# A nanobody against ribosomal protein bL17m, side chain by side chain

A phenylalanine sits on a helix of the large ribosomal subunit protein bL17m from Anthozoa, a lone aromatic ring in a site that also holds a cluster of glutamates. Here a nanobody aimed at that site goes through a series of script-chosen mutations, each mutant built on the current lead, the best design so far. Every structure and outcome is a computational prediction, untested by experiment.

Target sequence: MAAIRTRPLENLLKFKPKNKEKRKVLYKKLITALVQYERIETTINRCHDLSRVASRMIDLAKEGDEETINSWITEKHLIPKVFGHLLPRYQDQVNGYTKVYKIPPRKRDMAKMGIVEFVGNNLPPLLPSDEELRNLKLQKLQEMSSKEIPHKGTPV

Starting nanobody: QVQLVETGGGLVQAGGSLRLSCAASGRTDSISIMAWFRQAPGTEREFVALILLSGIAQYADSVKGRFVISRDNDKNMAYLQMNSLKSEDTAIYYCGARPRGTRLPIRSPGGYLYWGQGTQVTVSS

Predicted starting complex, target first:
């Protein structure tokens, strides 16, 4: 039986750290964490690279390339989640599986930070919905017309 | 180089159950995914269920919750337990097998190189 060639994730990365092997280990940890938690925080460049890796992982799952995904994910108990939960979520679309958000720099070193998440996760939204934003604007207009001390607003 | 034989089809009343079997022989170590597709007259072959070598299953929305796919890798068998059958389930059911390393969508019939002869399932009302 001939061995099935796996597809390396490092070819998807634009950001090139000094050590190629450490880069590969890092992104295996990052994609594993993203599968487990569906939302992670890291530096913005890593978020963009991880977005590409995650998108390719979903496309590979659509092709049934279990061996490549097995080589990427370090916690093997998460492989069923990729094929059983994540893949069906995106079965009818060709892109748009992840989203990256910029967040304030980390104070200790002022690193440019981001959050990357799988779209359609069960976590609380990071941004208000359009309806929530509209309601907040209406609430502010009502407070201005009454000229009263603003009451406690809607929780964040 | 891989032969597939379906069994277990037949006539059943609506609400009934059937269990289809698919026996694989030949170079079965080359198979990664086994699947069931179905074809009603005047339609194209439709995905029903698939099961990965690891045992992970997927189902078409129309059968989810009613059908259960399983496989026995040691016996090179795949099974489709069909419950709560409806008249809309009437079709010829085909077992397909997909070689390891195939790079086509797993729900598309185009990636399944090996097919059985089909077994008729008829659901009367």
């Amino acid at each position: 039986m001939a061995a099935i060639r796996t597809r390396p994730l490092e070819n998807l990365l634009k950001f090139k750290p000094k050590n190629k092997e450490k880069r590969k280990v890092l992104y295996k940890k990052l994609i594993t964490a993203l599968v487990q938690y569906e939302r992670i925080e890291t530096t913005i460049n890593r978020c963009h690279d991880l977005s590409r890796v995650a998108s390719r992982m979903i496309d590979l799952a659509k092709e049934g390339d279990e061996e490549t995904i097995n080589s990427w994910i370090t916690e093997k108990h998460l492989i069923p989640k990729v094929f059983g939960h994540l893949l069906p979520r995106y079965q009818d679309q060709v892109n748009g599986y992840t989203k990256v958000y910029k967040i304030p720099p980390r104070k200790r070193d002022m690193a440019k930070m981001g959050i990357v998440e799988f779209v359609g996760n069960n976590l609380p939204p990071l941004l208000p919905s359009d309806e929530e934003l509209r309601n907040l604007k209406l609430q502010k207009l009502q407070e201005m017309s009454s000229k009263e001390i603003p009451h406690k607003g809607t929780p964040v | 180089q891989v032969q597939l034989v379906e069994t277990g089809g037949g006539l059943v009343q609506a609400g009934g159950s059937l269990r289809l079997s698919c026996a694989a022989s030949g170079r079965t170590d080359s198979i990664s995914i086994m699947a069931w597709f179905r074809q009603a007259p005047g339609t194209e072959r439709e995905f029903v269920a698939l099961i990965l070598l690891s045992g992970i299953a997927q189902y078409a929305d129309s059968v989810k919750g009613r059908f259960v796919i399983s496989r026995d890798n040691d016996k090179n068998m795949a099974y489709l337990q069909m419950n709560s059958l409806k008249s809309e389930d009437t079709a010829i059911y085909y077992c397909g097998a997909r070689p390891r390393g195939t790079r086509l969508p797993i729900r598309s019939p185009g990636g399944y190189l090996y097919w059985g002869q089909g077994t008729q399932v008829t659901v009367s009302s």

Residues are numbered sequentially along each chain, without an antibody numbering scheme. The starting nanobody contacts the target through two of its binding loops, CDR2 and CDR3.

## Around the target's F83 and K62

L52R/I56H, in CDR2, makes the nanobody far less likely to bind, by the model. Originally, L52 rests against the target's E66 and F83, and I56 against its P80 and F83. The mutant cannot be placed reliably. Arginine could in principle pair with E66, but polar groups probably make a poor cover for the ring.

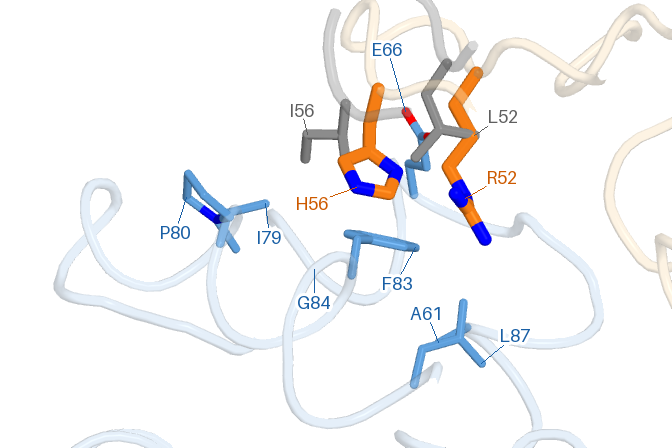
L52R/I56H near the target's E66, P80 and F83, with old side chains in gray, new ones in orange and target residues in blue. Dashes in these pictures mark polar contacts in a single prediction; the text goes by what most predictions agree on, which may be fewer bonds.

With I106E, in CDR3, predicted binding is also much less likely. I106 lies against the target's K62 and E63, and its backbone hydrogen-bonds to that of K62. The glutamate version finds no convincing position, plausibly because its charge repels E63.

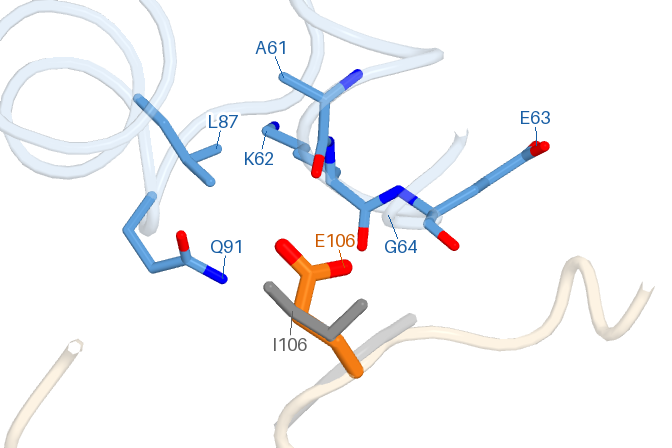
I106E overlaid on the earlier design's pose, beside the target's K62, E63 and G64.

The model rates S54R/R103E far less likely to bind. The binder's S54 hydrogen-bonds to the target's E66, while its R103 sits against the like-charged target residue R7. Both mutations offer opposite charges on paper, yet no dependable complex emerges. Losing serine's short hydrogen bond may matter, though the two effects cannot be separated.

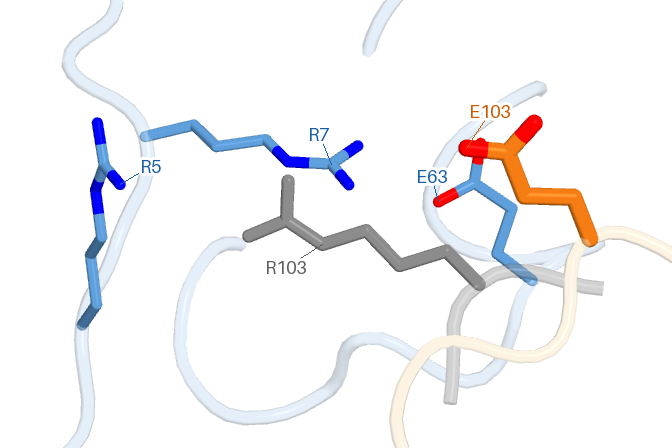
R103E with the target's R5, R7 and E63.

I106M is more likely to bind, by the model, and becomes the current lead. Residue 106 keeps its backbone bond to the target's K62 and its contact with E63, but trades packing against K62 for G64 and F83. Methionine's longer, flexible chain seems to bring the ring within reach, outweighing the loss of contact between the binder's I56 and the target's P80.

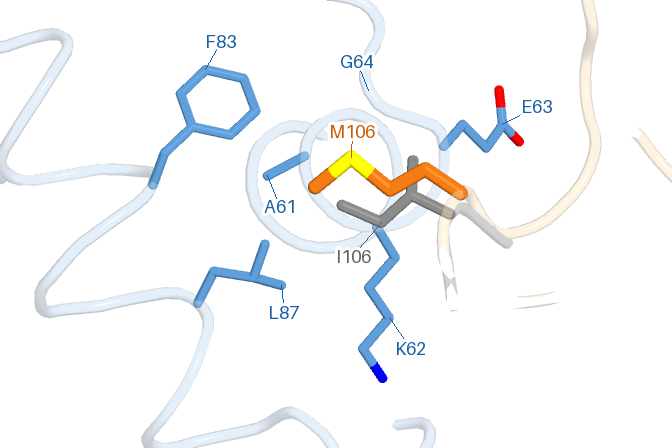
I106M among the target's K62, E63, G64 and F83.

## The CDR3 arginines and their partners

L52G/R100T/P105D/R107F sharply lowers the predicted chance of binding. In the lead, R100 forms a salt bridge with the target's E67, R107 leans on Q91, and P105 grazes K62 and E63. The mutant has no trustworthy placement. It removes that bridge's positive partner and the leucine covering F83, and adds an acid near E63; any of these could contribute.

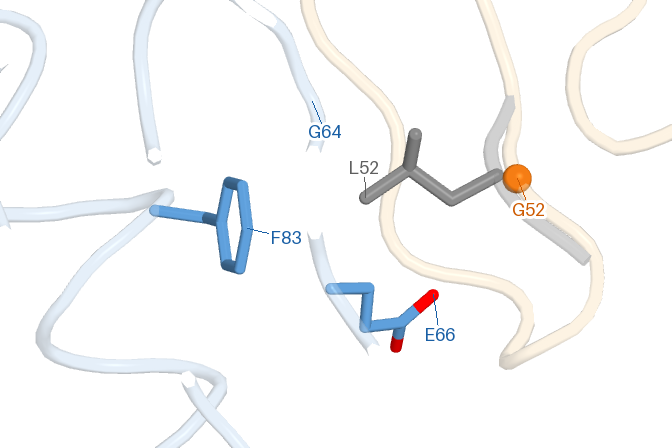
L52G overlaid on the earlier design's pose, near the target's G64, E66 and F83.

S54Y/R103N/L104H/R107Y is likewise far less likely to bind in the model, which cannot settle on a complex. The binder's L104 only brushes the target, but S54, R103 and R107 engage the target's E66, R7 and Q91, respectively. Tyrosine may be too long to reproduce serine's hydrogen bond, one possible cause among several.

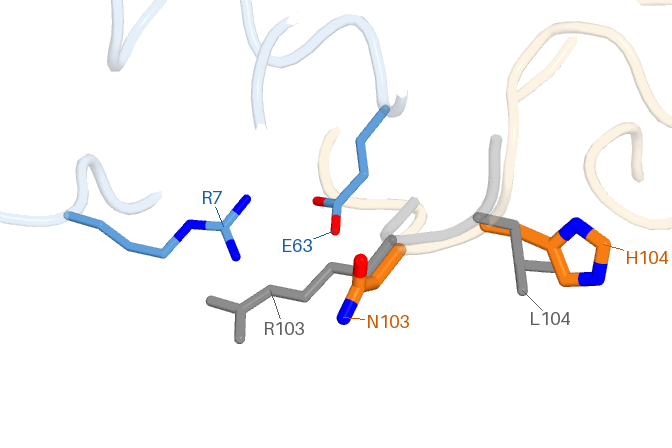
R103N/L104H overlaid on the earlier design's pose, with the target's R7 and E63.

R100I leaves the nanobody less likely to bind, by the model. Isoleucine keeps contact with the target's I4 but loses the salt bridge to E67. Elsewhere, the binder's I56 regains P80, its R103 picks up D65 and a hydrogen bond to the R5 backbone, and its M106 slips off E63. The new contacts apparently cannot make up for the charge pair.

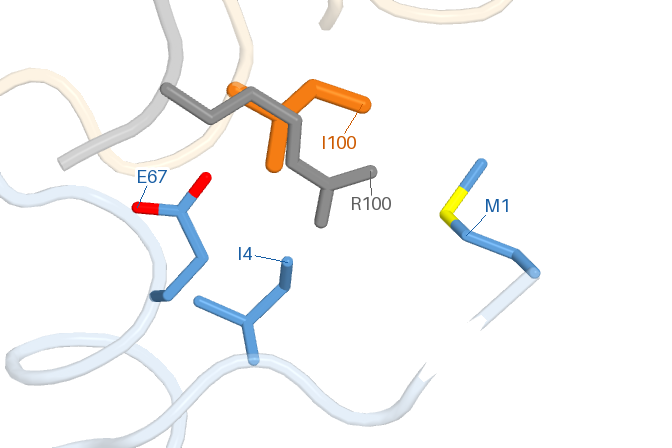
R100I beside the target's M1, I4 and E67.

## The center and its rim

L52W makes binding far less likely in the prediction. Leucine fits against the target's E66 and F83, whereas the tryptophan mutant has no clear docking position. As the only mutation, it carries the responsibility here, and the likeliest reading is that its double ring is too bulky.

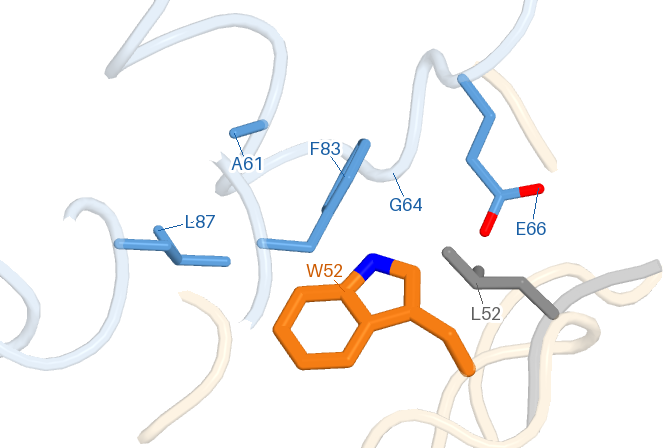
L52W with the target's E66, F83 and L87.

S30T/T102S is about as likely to bind as the lead, by the model, and is not kept. The binder's position 30, in CDR1, makes no lasting contact before or after, and position 102 skims the target's E63 either way. A methyl group more or less seems immaterial at these sites.

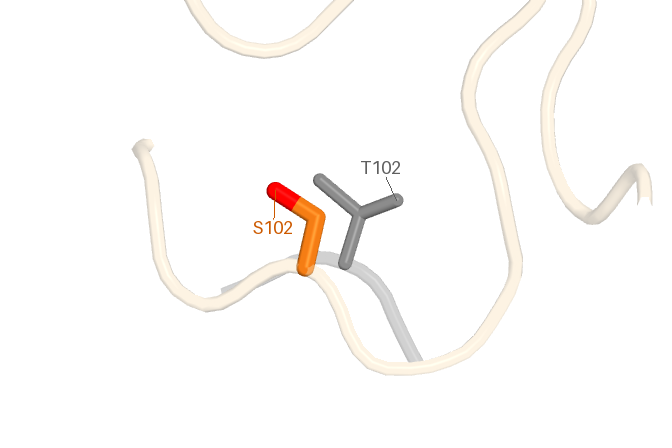
T102S, with no target residue near enough to draw.

R98K/S108E raises the predicted likelihood of binding and joins I106M in the current lead. In CDR3, lysine preserves arginine's hydrogen bond to the target's E63 backbone, while position 108 still has no steady partner. The binder's I33, in CDR1, now meets the target's G64. That suggests a subtle reseating, which cannot be assigned to either mutation alone.

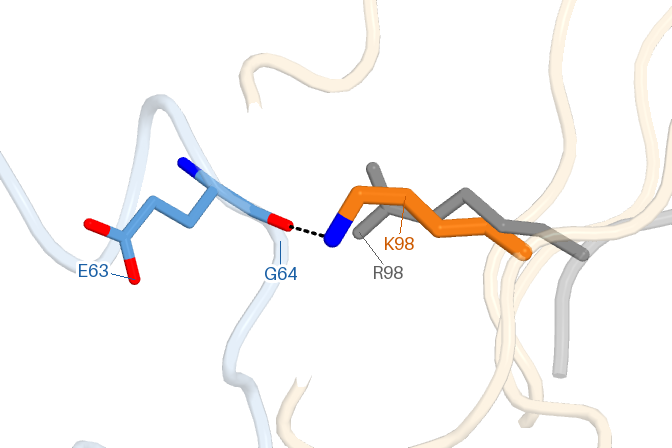
R98K next to the target's E63 and G64.

## Along the target's E63 and E66

For D29M/L52V/L53N/M106E, modelled binding is much less likely. The lead's D29 has no stable contact and its L53 only grazes the target's E66, but L52 and M106 both touch F83. The mutant's placement is uncertain. Glutamate at 106 is a natural suspect, given its earlier effect alone, and shortening L52 may add to the cost.

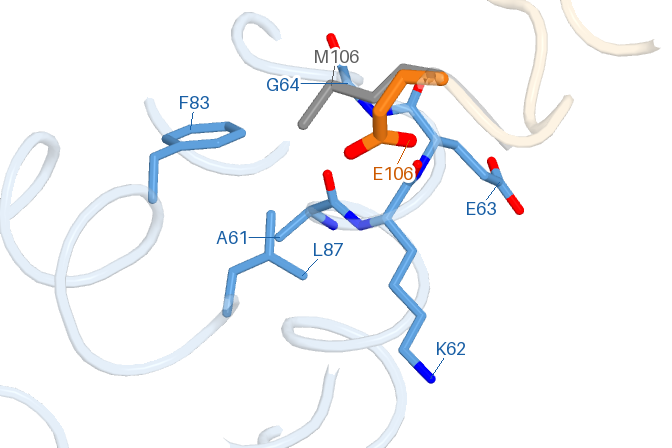
M106E overlaid on the earlier design's pose, among the target's K62, E63 and F83.

S54Y/Q58W/K98Q/R103W comes out far less likely to bind, with no reliable predicted arrangement. The binder's S54, Q58 and K98 had hydrogen-bonded to the target's E66, F83 backbone and E63 backbone, respectively, and R103 had rested on R7 and E63. Disturbing those bonds while adding large rings may be more than the interface can absorb.

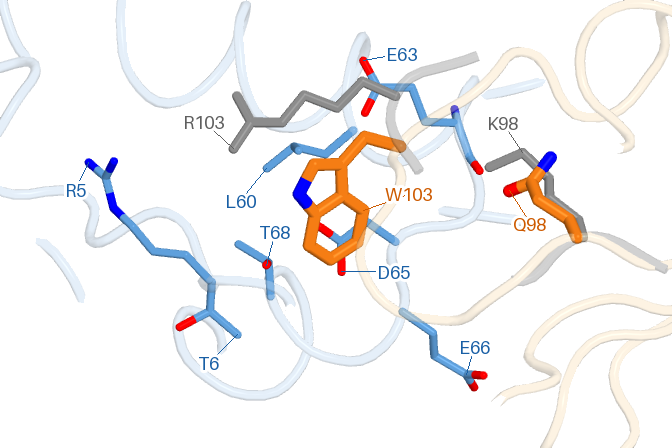
K98Q/R103W overlaid on the earlier design's pose, near the target's R5, E63, D65 and E66.

By the model, L52Y/L104F is much less likely to bind. The lead's L104 hardly reaches the target's E63, whereas L52 sits against E66 and F83. The mutant yields no credible complex to inspect, but the tryptophan result points toward crowding at 52.

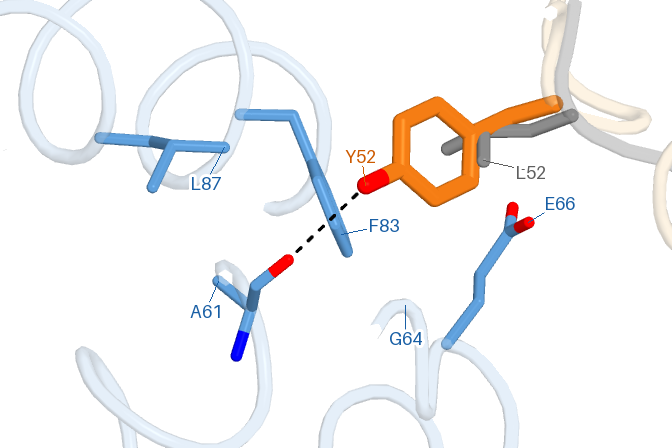
L52Y with the target's G64, E66 and F83.

## The target's F83 helix and flanking loops

A57P/Q58V/G110P/G111A is more likely to bind, according to the model, and is carried forward as the current lead. The binder's Q58 gives up its hydrogen bond to the target's F83 backbone, and valine only brushes that residue. However, nearby I56 gains packing against the target's I79 and P80. Binder positions 57, 110 and 111 have no regular contact in either version. Adding prolines and removing glycines may stiffen the loops, though no single mutation is isolated.

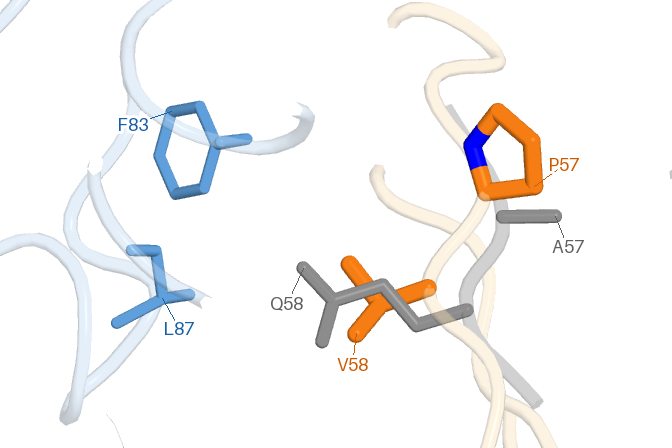
A57P/Q58V near the target's F83 and L87.

L52F/L53I/R100L/R103Y greatly reduces the computed chance of binding, and the nanobody's position becomes uncertain. The binder's L53 had only skimmed the target's E66, and R103 had lain against R7. The other mutations repeat suspected liabilities: a ring replaces leucine beside the target's F83, and position 100 can no longer pair with E67.

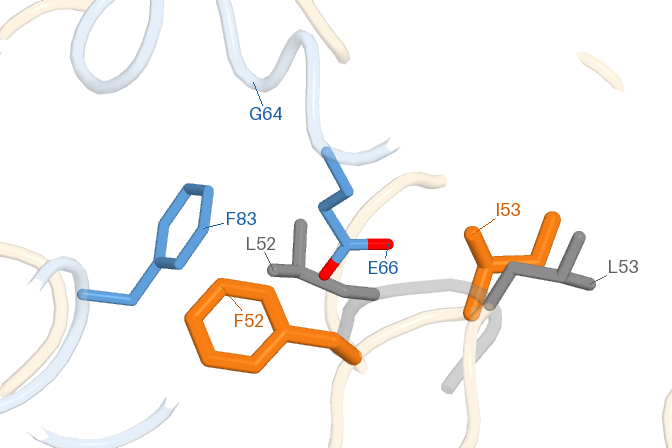
L52F/L53I beside the target's G64, E66 and F83.

S54N/R103V/P105R/R107L is far less likely to bind, by the model. In this lead, R107 both touches and hydrogen-bonds to the target's Q91, and a leucine side chain cannot make such a bond. The mutations also alter the binder's partners for E66 and R7 and replace a proline bordering K62 and E63. Without a dependable structure, the cause stays open.

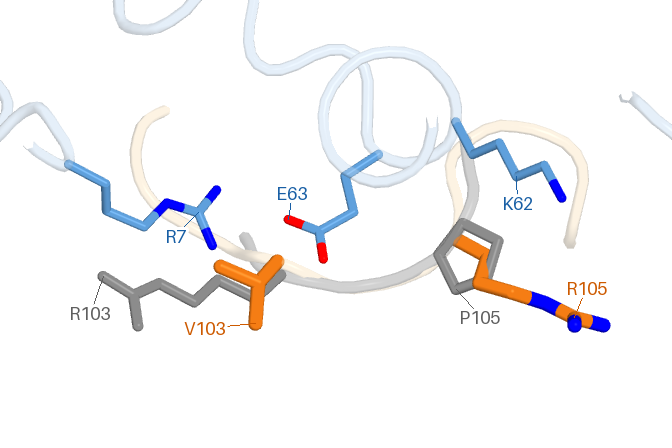
R103V/P105R overlaid on the earlier design's pose, with the target's R7, K62 and E63.

## The interface as a whole

The best design carries A57P/Q58V/R98K/I106M/S108E/G110P/G111A. By the model, it is far more likely to bind than the starting nanobody, and its interface is predicted with confidence.

Final sequence: QVQLVETGGGLVQAGGSLRLSCAASGRTDSISIMAWFRQAPGTEREFVALILLSGIPVYADSVKGRFVISRDNDKNMAYLQMNSLKSEDTAIYYCGAKPRGTRLPMREPPAYLYWGQGTQVTVSS

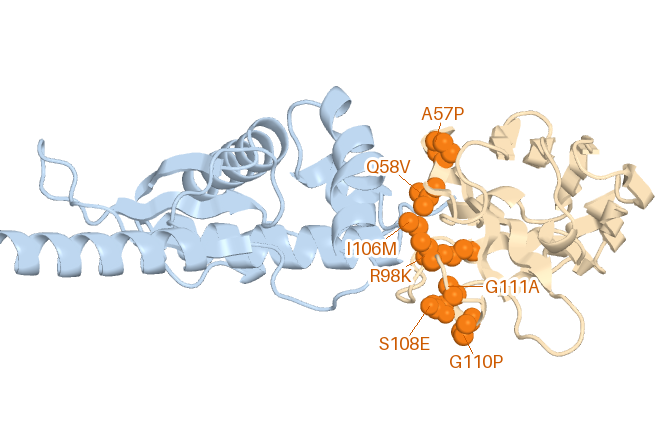
The final complex, with the target in pale blue, the binder in pale orange and side chains that differ from the start as orange spheres.

The predictions favor a nonpolar, non-aromatic cover for the target's F83: leucine at binder position 52, isoleucine at 56 extending to I79 and P80, and methionine at 106, whose backbone also bonds to K62.

Around that center, they favor polar partners: a small serine at 54 for the target's E66, lysine or arginine at 98 for the E63 backbone, and arginines at 100 and 107 for E67 and Q91. Of these, only R100 is tested alone. Residues with little direct contact offer some room for change, possibly through loop stiffening.

The predictions argue against glutamate at 106, tryptophan at 52 and loss of the charge at 100. Every other replacement tried for L52, and each one for S54, R103 or R107, also fares poorly, though always alongside other mutations. Keeping those residues is the cautious choice, even where R103 faces a like charge on the target.